# Hemerythrin-like Domain-Containing Protein: Reading an Interface One Change at a Time

The target is the hemerythrin-like domain-containing protein from Eurotiomycetes.

Target sequence: MSAGSASSPSLPPLSPADFRIFNRLAEEMEYYHSRFRATWDVLYASTAPGKTKLSPMQLINMGIQFCQHLEGHHNIEEAHWFPFLARKMEGFRPRQFAKDQHKEIHKGLEALMPYLLECKRGDRELRRDEVRTIMDSFSDVLWRHLDEEVKELEADNMRKYWTKEEMKRFPF

Starting binder, the first parent: MEEFSDAEARIEFLYQEFLLFANSADPDELRKDAKRFFRRLRAIAFQNPGNPAVRRLIEKKRREVERLVRERR

The predicted pose of the binder on its target:
Amino acid sequence: MSAGSASSPSLPPLSPADFRIFNRLAEEMEYYHSRFRATWDVLYASTAPGKTKLSPMQLINMGIQFCQHLEGHHNIEEAHWFPFLARKMEGFRPRQFAKDQHKEIHKGLEALMPYLLECKRGDRELRRDEVRTIMDSFSDVLWRHLDEEVKELEADNMRKYWTKEEMKRFPF
Amino acid sequence: MEEFSDAEARIEFLYQEFLLFANSADPDELRKDAKRFFRRLRAIAFQNPGNPAVRRLIEKKRREVERLVRERR
Repeated sequence: MSAGSASSPSLPPLSPADFRIFNRLAEEMEYYHSRFRATWDVLYASTAPGKTKLSPMQLINMGIQFCQHLEGHHNIEEAHWFPFLARKMEGFRPRQFAKDQHKEIHKGLEALMPYLLECKRGDRELRRDEVRTIMDSFSDVLWRHLDEEVKELEADNMRKYWTKEEMKRFPF
Repeated sequence: MEEFSDAEARIEFLYQEFLLFANSADPDELRKDAKRFFRRLRAIAFQNPGNPAVRRLIEKKRREVERLVRERR
């Protein structure tokens, strides 16, 4: 029997073409995450005193759409992305970082969305400081999730689990 | 109706993700977003061959997004 090296050999650099194949999911995910960050930044700026440009109704509507779409994006990930990735990657299995972070983020959305809906119906006065407090309650887990999810999907990590042919067959 | 429901639900979620970002996109960003959306729709079509409901919904969403891109010029 060969003396099987226990070392973790460094993998050779990927060619530019192979890098694009292995990095594809990270690029797809980062694209959507950057748009959620951009929308969040506009909302968050509008919760502070100063030079905000959003009217109360603009803030309410944009916030509701943000909550609905982020929840929908996570539901798509949990229904389609995570089960496929979880075949080989521990972090996407139940009770691991990605799904646990979704759960914590959704607790924040469950506070934010009803607040804004009550404001939209006229049942509650919009208080920008209250919106900011709710956003602050889950912002740390949100940003950590977005960063860690992309990092898990980067080419250097994906090449550890998937062949190039498998990468080409991902349905997403 | 699991195949029908799952694929159509995914198309709707992808369309809603497109719409979220379309509101803040400039025309070049919107065109890039549309190309990504169309590529993802093609992947769903590939996974659901011979499903006319999926094909019809994909074509409907393609036309809607093409209209939005055209109107933002």

Every structure described here, and every rise, fall or absence of change, is a computational estimate and not a measurement.

## Arg39 to Glu

What happens when a positive charge on the binder's second helix becomes a negative one? In the parent, Arg39 has no trustworthy position against the target, so we cannot say what it touches.

The predicted effect is neutral, and the parent stays as it is. Glu39 has no reliable placement either. With neither version settled on the target, the contacts cannot tell us whether this charge matters.

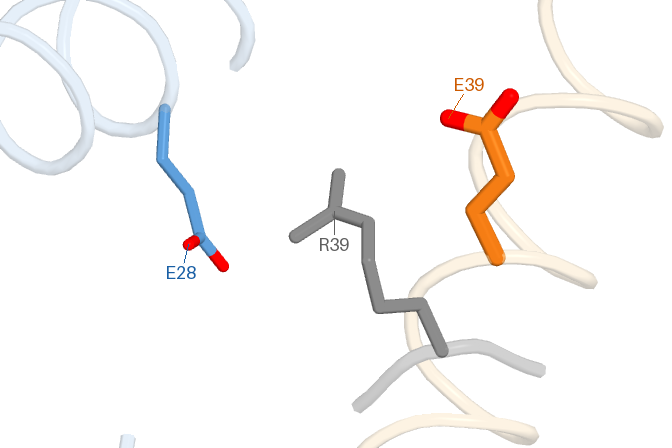
Close-up of Arg39 to Glu, with the old side chain in gray, the new one in orange and the target's Glu28 in blue. The close-ups each come from a single predicted structure, whose polar contacts are dashed; the text goes by what most predictions agree on, which may be fewer bonds.

## Phe21 to Tyr

Now consider the first helix, where Phe21 is also without a dependable pose. Does adding a hydroxyl group to this aromatic ring help the binder find its place?

The design ranks level with its parent, which is kept. Tyr21 still has no confident position, so there are no contacts to compare. All we can infer is that the extra polar group is not enough by itself to settle the complex.

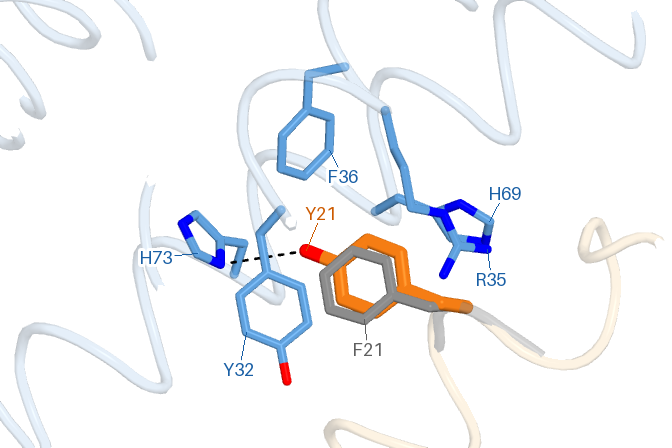
Close-up of Phe21 to Tyr, the old binder laid onto the new pose, with the target's Tyr32, Arg35, Phe36, His69 and His73.

## Ala9 to His and Phe21 to Trp

Suppose the same position receives a larger aromatic residue, while Ala9, earlier on the same helix, becomes histidine. Neither old residue has a defined contact. What does the pair do?

Predicted affinity rises, and this design becomes the parent. An interface now comes into view: Trp21 lies against the target's Tyr32, Arg35 and Phe36, while His9 only just reaches His80. Tryptophan's broad aromatic surface probably suits this partly aromatic patch, but the two changes arrive together and the credit cannot be divided.

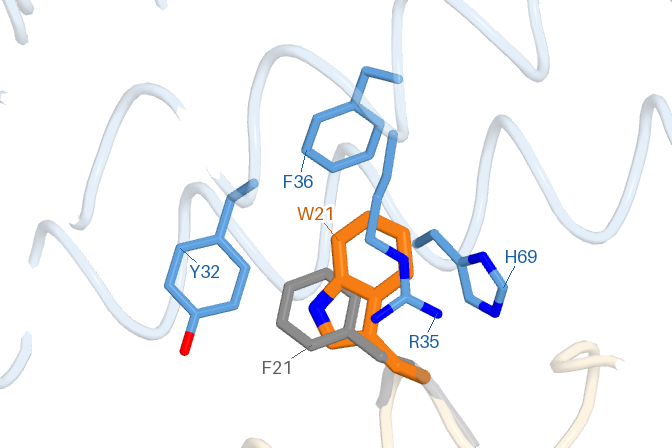
Close-up of Phe21 to Trp, the old binder laid onto the new pose, with the target's Tyr32, Arg35, Phe36 and His69.

## Ser24 to Gln, Glu29 to Arg and Arg36 to Lys

With a pose to read, we can ask about polar contacts. In the parent, Ser24 near the end of helix 1 hydrogen-bonds to the target's His69. On helix 2, Glu29 sits at the edge of Arg35, and Arg36 forms a salt bridge with Glu28 while resting on Tyr31. Can all three be exchanged for other polar residues?

The design ranks lower, so the parent remains. None of the three new side chains has a reliable position. One possible contributor is charge: Arg29 brings a positive group towards the target's positive Arg35. The trial does not separate the three changes.

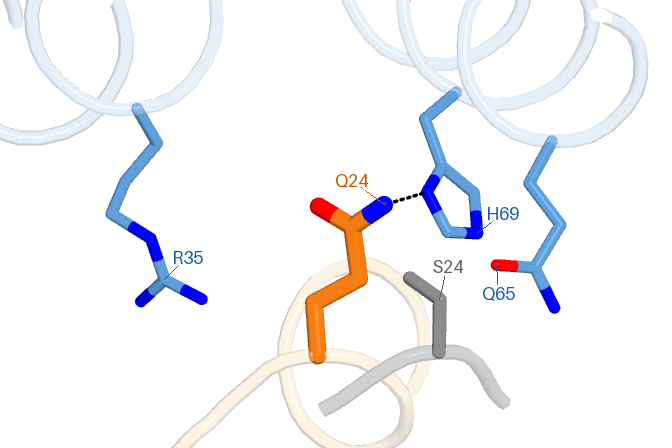
Close-up of Ser24 to Gln, with the target's Arg35, Gln65 and His69.

## Arg10 to Ile, Gln16 to Leu and Glu17 to Met

What if three polar residues along helix 1 turn nonpolar? Arg10 gives up a side-chain hydrogen bond to the backbone of the target's Pro171, as well as packing on that proline. Gln16 has no lasting contact to lose. Glu17 lies against Tyr32 and Ile76.

The predicted effect is positive, and all three changes carry forward. Ile10 now covers Phe170 and Pro171, Leu16 reaches Ile76, and Met17 touches Tyr32, His73 and Ile76. Elsewhere, the binder's Asp6 gains contact with Phe84 and a salt bridge to Arg87, and Ile44 settles on Pro171. Nonpolar side chains plausibly match this largely nonpolar surface better, though the gain belongs to the group.

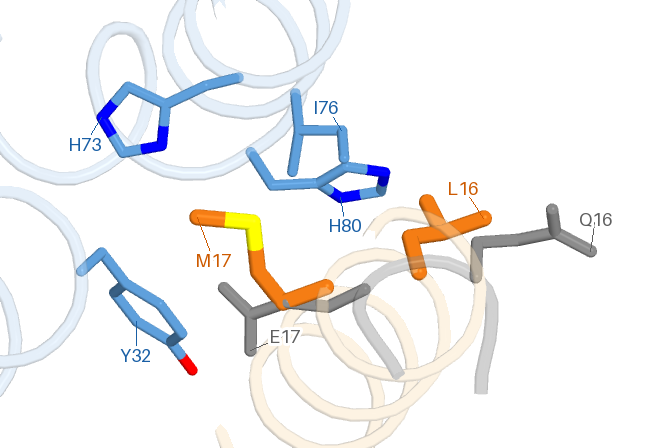
Close-up of Gln16 to Leu and Glu17 to Met, with the target's Tyr32, His73, Ile76 and His80.

## Leu20 to His

Leu20 is in the middle of the contact surface. Its side chain packs among the target's His69, Gly72, His73 and Ile76, and its backbone hydrogen-bonds to His69. Would histidine, which can form hydrogen bonds of its own, do better here?

Predicted affinity falls, and leucine stays. His20 keeps the backbone bond and adds a side-chain bond to the backbone of His69, yet it loses His73 and Ile76. Asp6 also loses Phe84 and Arg87, and Met17 loses His73. The likely reason is that a polar ring replaces nonpolar contact, and one more hydrogen bond does not make up for it.

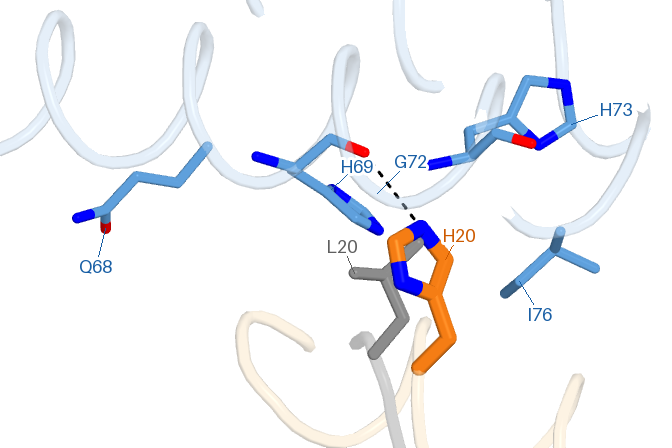
Close-up of Leu20 to His, with the target's Gln68, His69, Gly72, His73 and Ile76.

## Ala43 to Gly

How much can one methyl group matter at the rim? Ala43, on helix 2, comes just within reach of the target's Pro171, and glycine removes what little side chain there is.

There is no real predicted difference, and the parent keeps its alanine. Gly43 remains at the same marginal distance from Pro171, although Leu20 loses its contact with Ile76. Alanine probably contributes too little surface here for its loss to register.

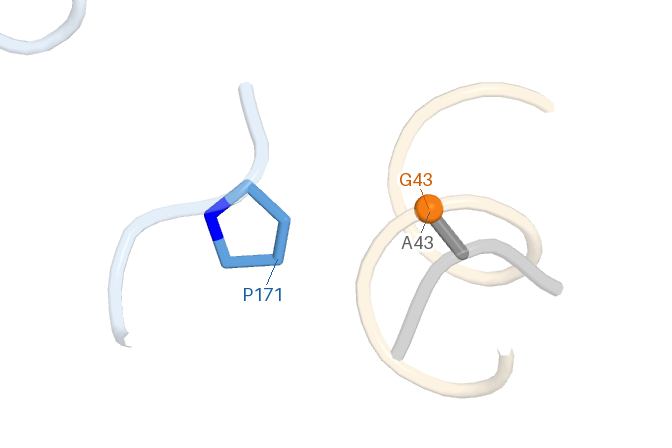
Close-up of Ala43 to Gly, with the target's Pro171.

## Trp21 to Gly, Arg36 to Tyr and Ile44 to Tyr

Here is a harsher question. Trp21 covers the target's Arg35, Phe36 and His69; Arg36 pairs with Glu28 and lies on Tyr31; Ile44 rests on Pro171. What remains if the first loses its side chain and the other two become tyrosine?

The design ranks far lower, and the parent is untouched by it. No confident position survives at any of the three sites. The combination removes both a large aromatic surface and the positive charge facing Glu28, which could well explain the drop, but it cannot show which loss costs more.

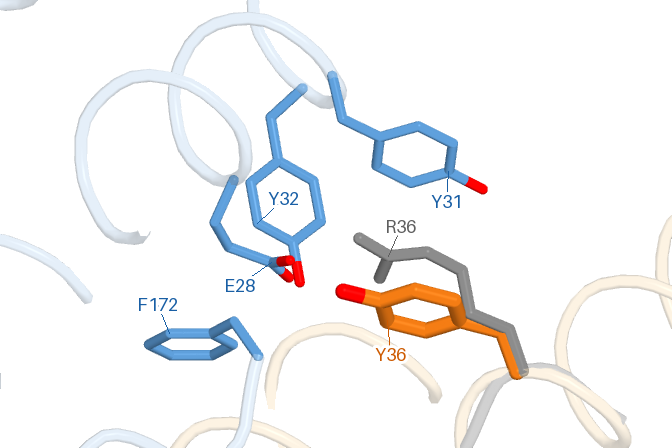
Close-up of Arg36 to Tyr, the variant laid onto the earlier design's pose, with the target's Glu28, Tyr31, Tyr32 and Phe172.

## Asp6 to Glu, Leu20 to Met and Ser24 to Glu

Are gentler substitutions safer? Asp6 packs on Phe84 and forms salt bridges with the target's Arg87 and Arg169. Leu20 has its nonpolar contacts and backbone bond, and Ser24 its hydrogen bond to His69. Glutamate keeps the charge at position 6, and methionine stays nonpolar at position 20.

The predicted effect is negative, so the parent stands. Glu6 still meets Phe84 but makes neither salt bridge. Met20 keeps only His69 and loses the backbone bond, Glu24 merely grazes Gln65, and Ile10 loses Phe170. Similar chemistry evidently does not guarantee the same contacts when size and shape differ, though the blame stays shared.

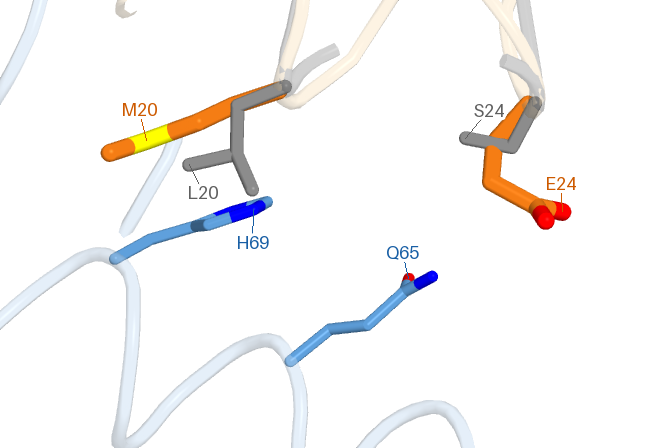
Close-up of Leu20 to Met and Ser24 to Glu, the old binder laid onto the new pose, with the target's Gln65 and His69.

## Ala25 to Ile

Can a residue that touches nothing steadily still be worth changing? Ala25 sits in the loop after helix 1, and isoleucine offers a larger nonpolar side chain.

It can, by this estimate: the design ranks higher and becomes the parent. Ile25 now packs on the target's Arg35, and Phe13, some distance away, gains Met29. The added surface is a reasonable explanation, since this change stands alone.

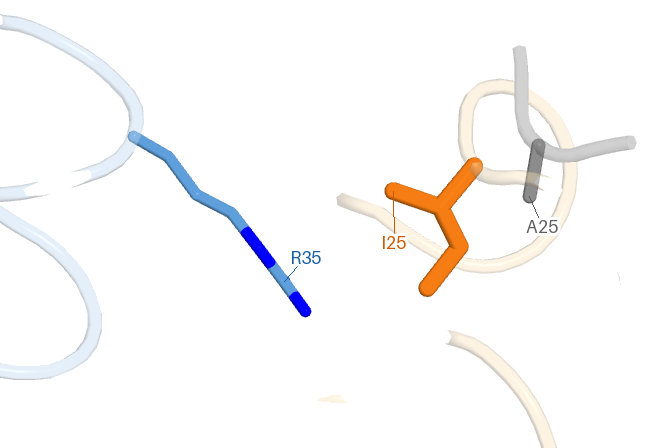
Close-up of Ala25 to Ile, with the target's Arg35.

## Ser24 to Arg and Asp33 to Met

In the current parent, Ser24 hydrogen-bonds to both Gln65 and His69. Asp33, on helix 2, hydrogen-bonds to Tyr31, packs on it and forms a salt bridge with Arg35. What do a long positive residue and a nonpolar one do in their places?

Predicted affinity falls, and neither change is kept. Arg24 holds on to His69 but not Gln65, while Met33 has no steady contact. Ile10 gains Phe84 and Phe13 gains Tyr32; against that, Asp6 loses Phe170, Leu16 loses His80 and Ile25 loses Arg35. Methionine has no charge to offer Arg35, a likely part of the cost, though Arg24 may share it.

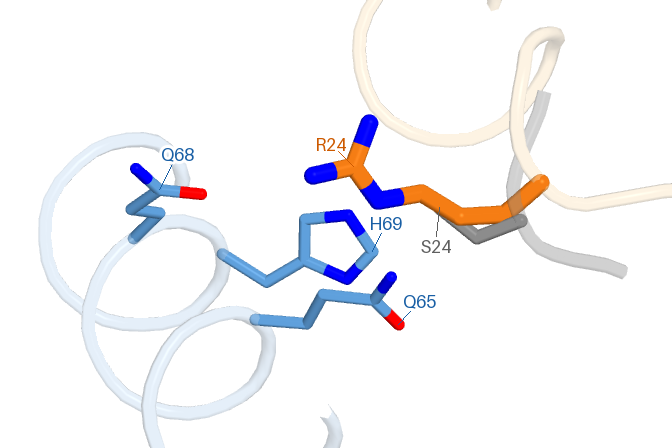
Close-up of Ser24 to Arg, with the target's Gln65, Gln68 and His69.

## Glu12 to Leu

Glu12 packs on the target's His80 from helix 1. Does the negative charge earn its place, or would a nonpolar side chain serve as well?

The predicted effect is positive, and Leu12 enters the parent. It still packs on His80. Around it, Phe4 gains His80, His9 gains Pro83 and Phe13 gains Tyr32, while Asp6 loses Phe170, Leu16 loses His80 and Trp21 loses Tyr32. A nonpolar residue probably fits better among these largely nonpolar neighbours.

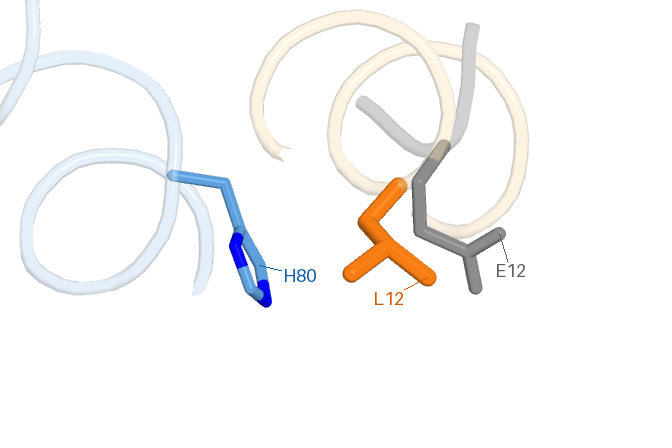
Close-up of Glu12 to Leu, with the target's His80.

## Leu14 to Phe, Leu20 to Tyr and Asn48 to Gln

If aromatic residues do well at some positions, why not add more? Leu14 packs on the target's Phe172, Leu20 holds its central place by His69, Gly72, His73 and Ile76, and Asn48, in a loop, just reaches Arg169.

The design ranks far lower, leaving the parent in place. All three positions lose their reliable pose. Bulk is a plausible cause, since the aromatic rings are larger than the leucines they replace, but the trial does not isolate any one change.

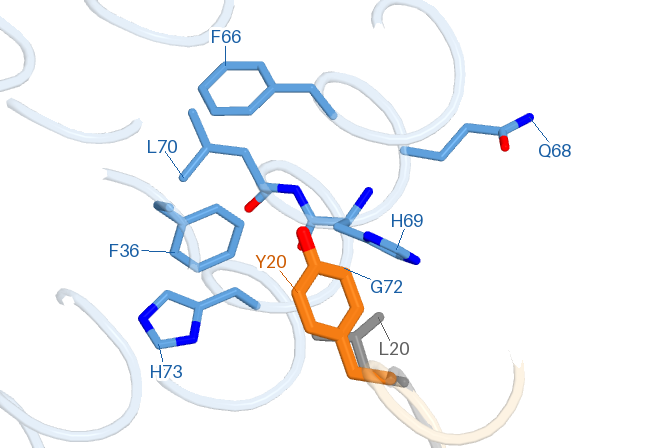
Close-up of Leu20 to Tyr, the variant laid onto the earlier design's pose, with the target's Phe36, Phe66, Gln68, His69, Leu70, Gly72 and His73.

## Leu12 to Ile, Asp33 to Glu and Arg36 to Gln

What if each residue is swapped for a close relative? Leu12 packs on His80. Asp33 bonds to Tyr31 and pairs with Arg35. Arg36 forms a salt bridge with Glu28, and also hydrogen-bonds to Tyr31 and packs on it.

Predicted affinity falls steeply, and the parent holds. Ile12 keeps His80, and Glu33 keeps both of its partners. Gln36, however, has no steady contact, and His9 loses Pro83. Uncharged glutamine cannot replace the salt bridge to Glu28, so position 36 is the natural suspect, not a proven one.

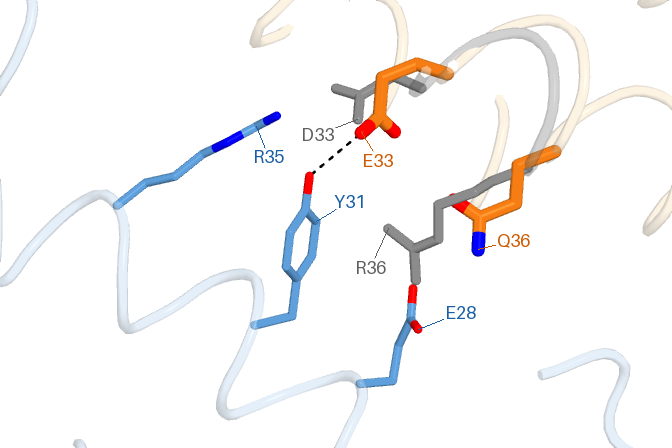
Close-up of Asp33 to Glu and Arg36 to Gln, with the target's Glu28, Tyr31 and Arg35.

## Leu19 to Ala

Last, Leu19 sits on helix 1 without any steady contact with the target. Is it therefore free to shrink?

Far from it: the design ranks much lower, and leucine remains. Ala19 touches nothing either. Trp21 gains Tyr32, Ile25 gains Arg35 and Asp33 packs on Tyr31, while Phe4 loses His80, His9 loses Pro83 and Phe13 loses Tyr32. This mixed exchange does not explain so large a drop. Perhaps the nonpolar leucine supports the binder's own packing.

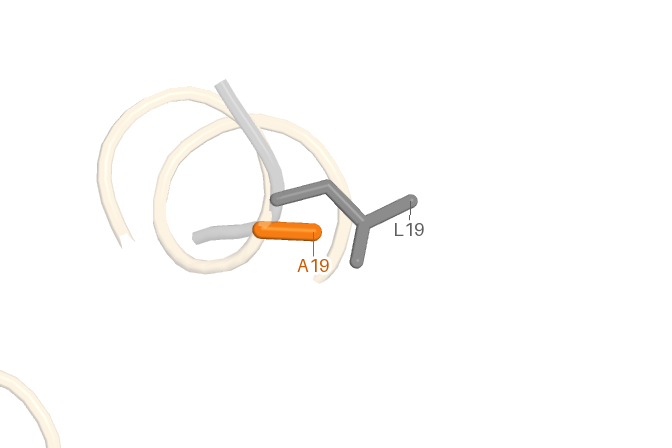
Close-up of Leu19 to Ala, where no target residue is close enough to be drawn.

## The Design That Remains

The best design is the parent that gained Leu12. It also carries His9, Ile10, Leu16, Met17, Trp21 and Ile25, and it ranks far higher than the starting binder, with a confident predicted interface.

Final binder: MEEFSDAEHIILFLYLMFLLWANSIDPDELRKDAKRFFRRLRAIAFQNPGNPAVRRLIEKKRREVERLVRERR

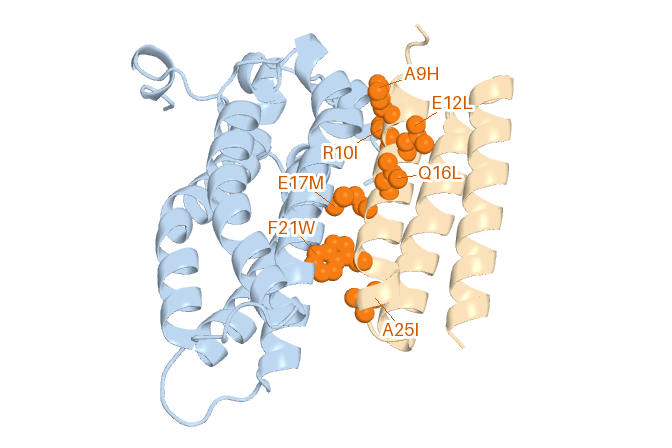
The whole final complex, with the target in pale blue, the binder in pale orange and the side chains that differ from the start shown as orange spheres.

## What This Target Wants from a Binder

The predictions favor a first helix with a mostly nonpolar face. Ile10 meets Phe84 and the target's end segment, Phe170 to Phe172; Leu12 packs on His80; Phe13 spans several residues, including Tyr32 and Trp81; Leu16 and Met17 reach Ile76. Leucine looks best at position 20: histidine alone lowers the ranking, and methionine and tyrosine do so in company. At position 21 the favored residue is a large aromatic, tryptophan, against Arg35, Phe36 and His69.

Around that face, charges should match. Asp6 pairs with Arg87, Asp33 with Arg35, and Arg36 and Arg40 with Glu28. Every replacement tried at 36 comes with a lower ranking, though always alongside other changes. The same holds for small, polar Ser24, which bonds to His69.

The predictions advise against polar side chains at the nonpolar centre, lost charge partners at the edge, and extra bulk where leucine already fits. They also advise care with residues that touch nothing: Leu19 matters greatly, and Ile25 helps even though its contact with Arg35 is not steady in the final model.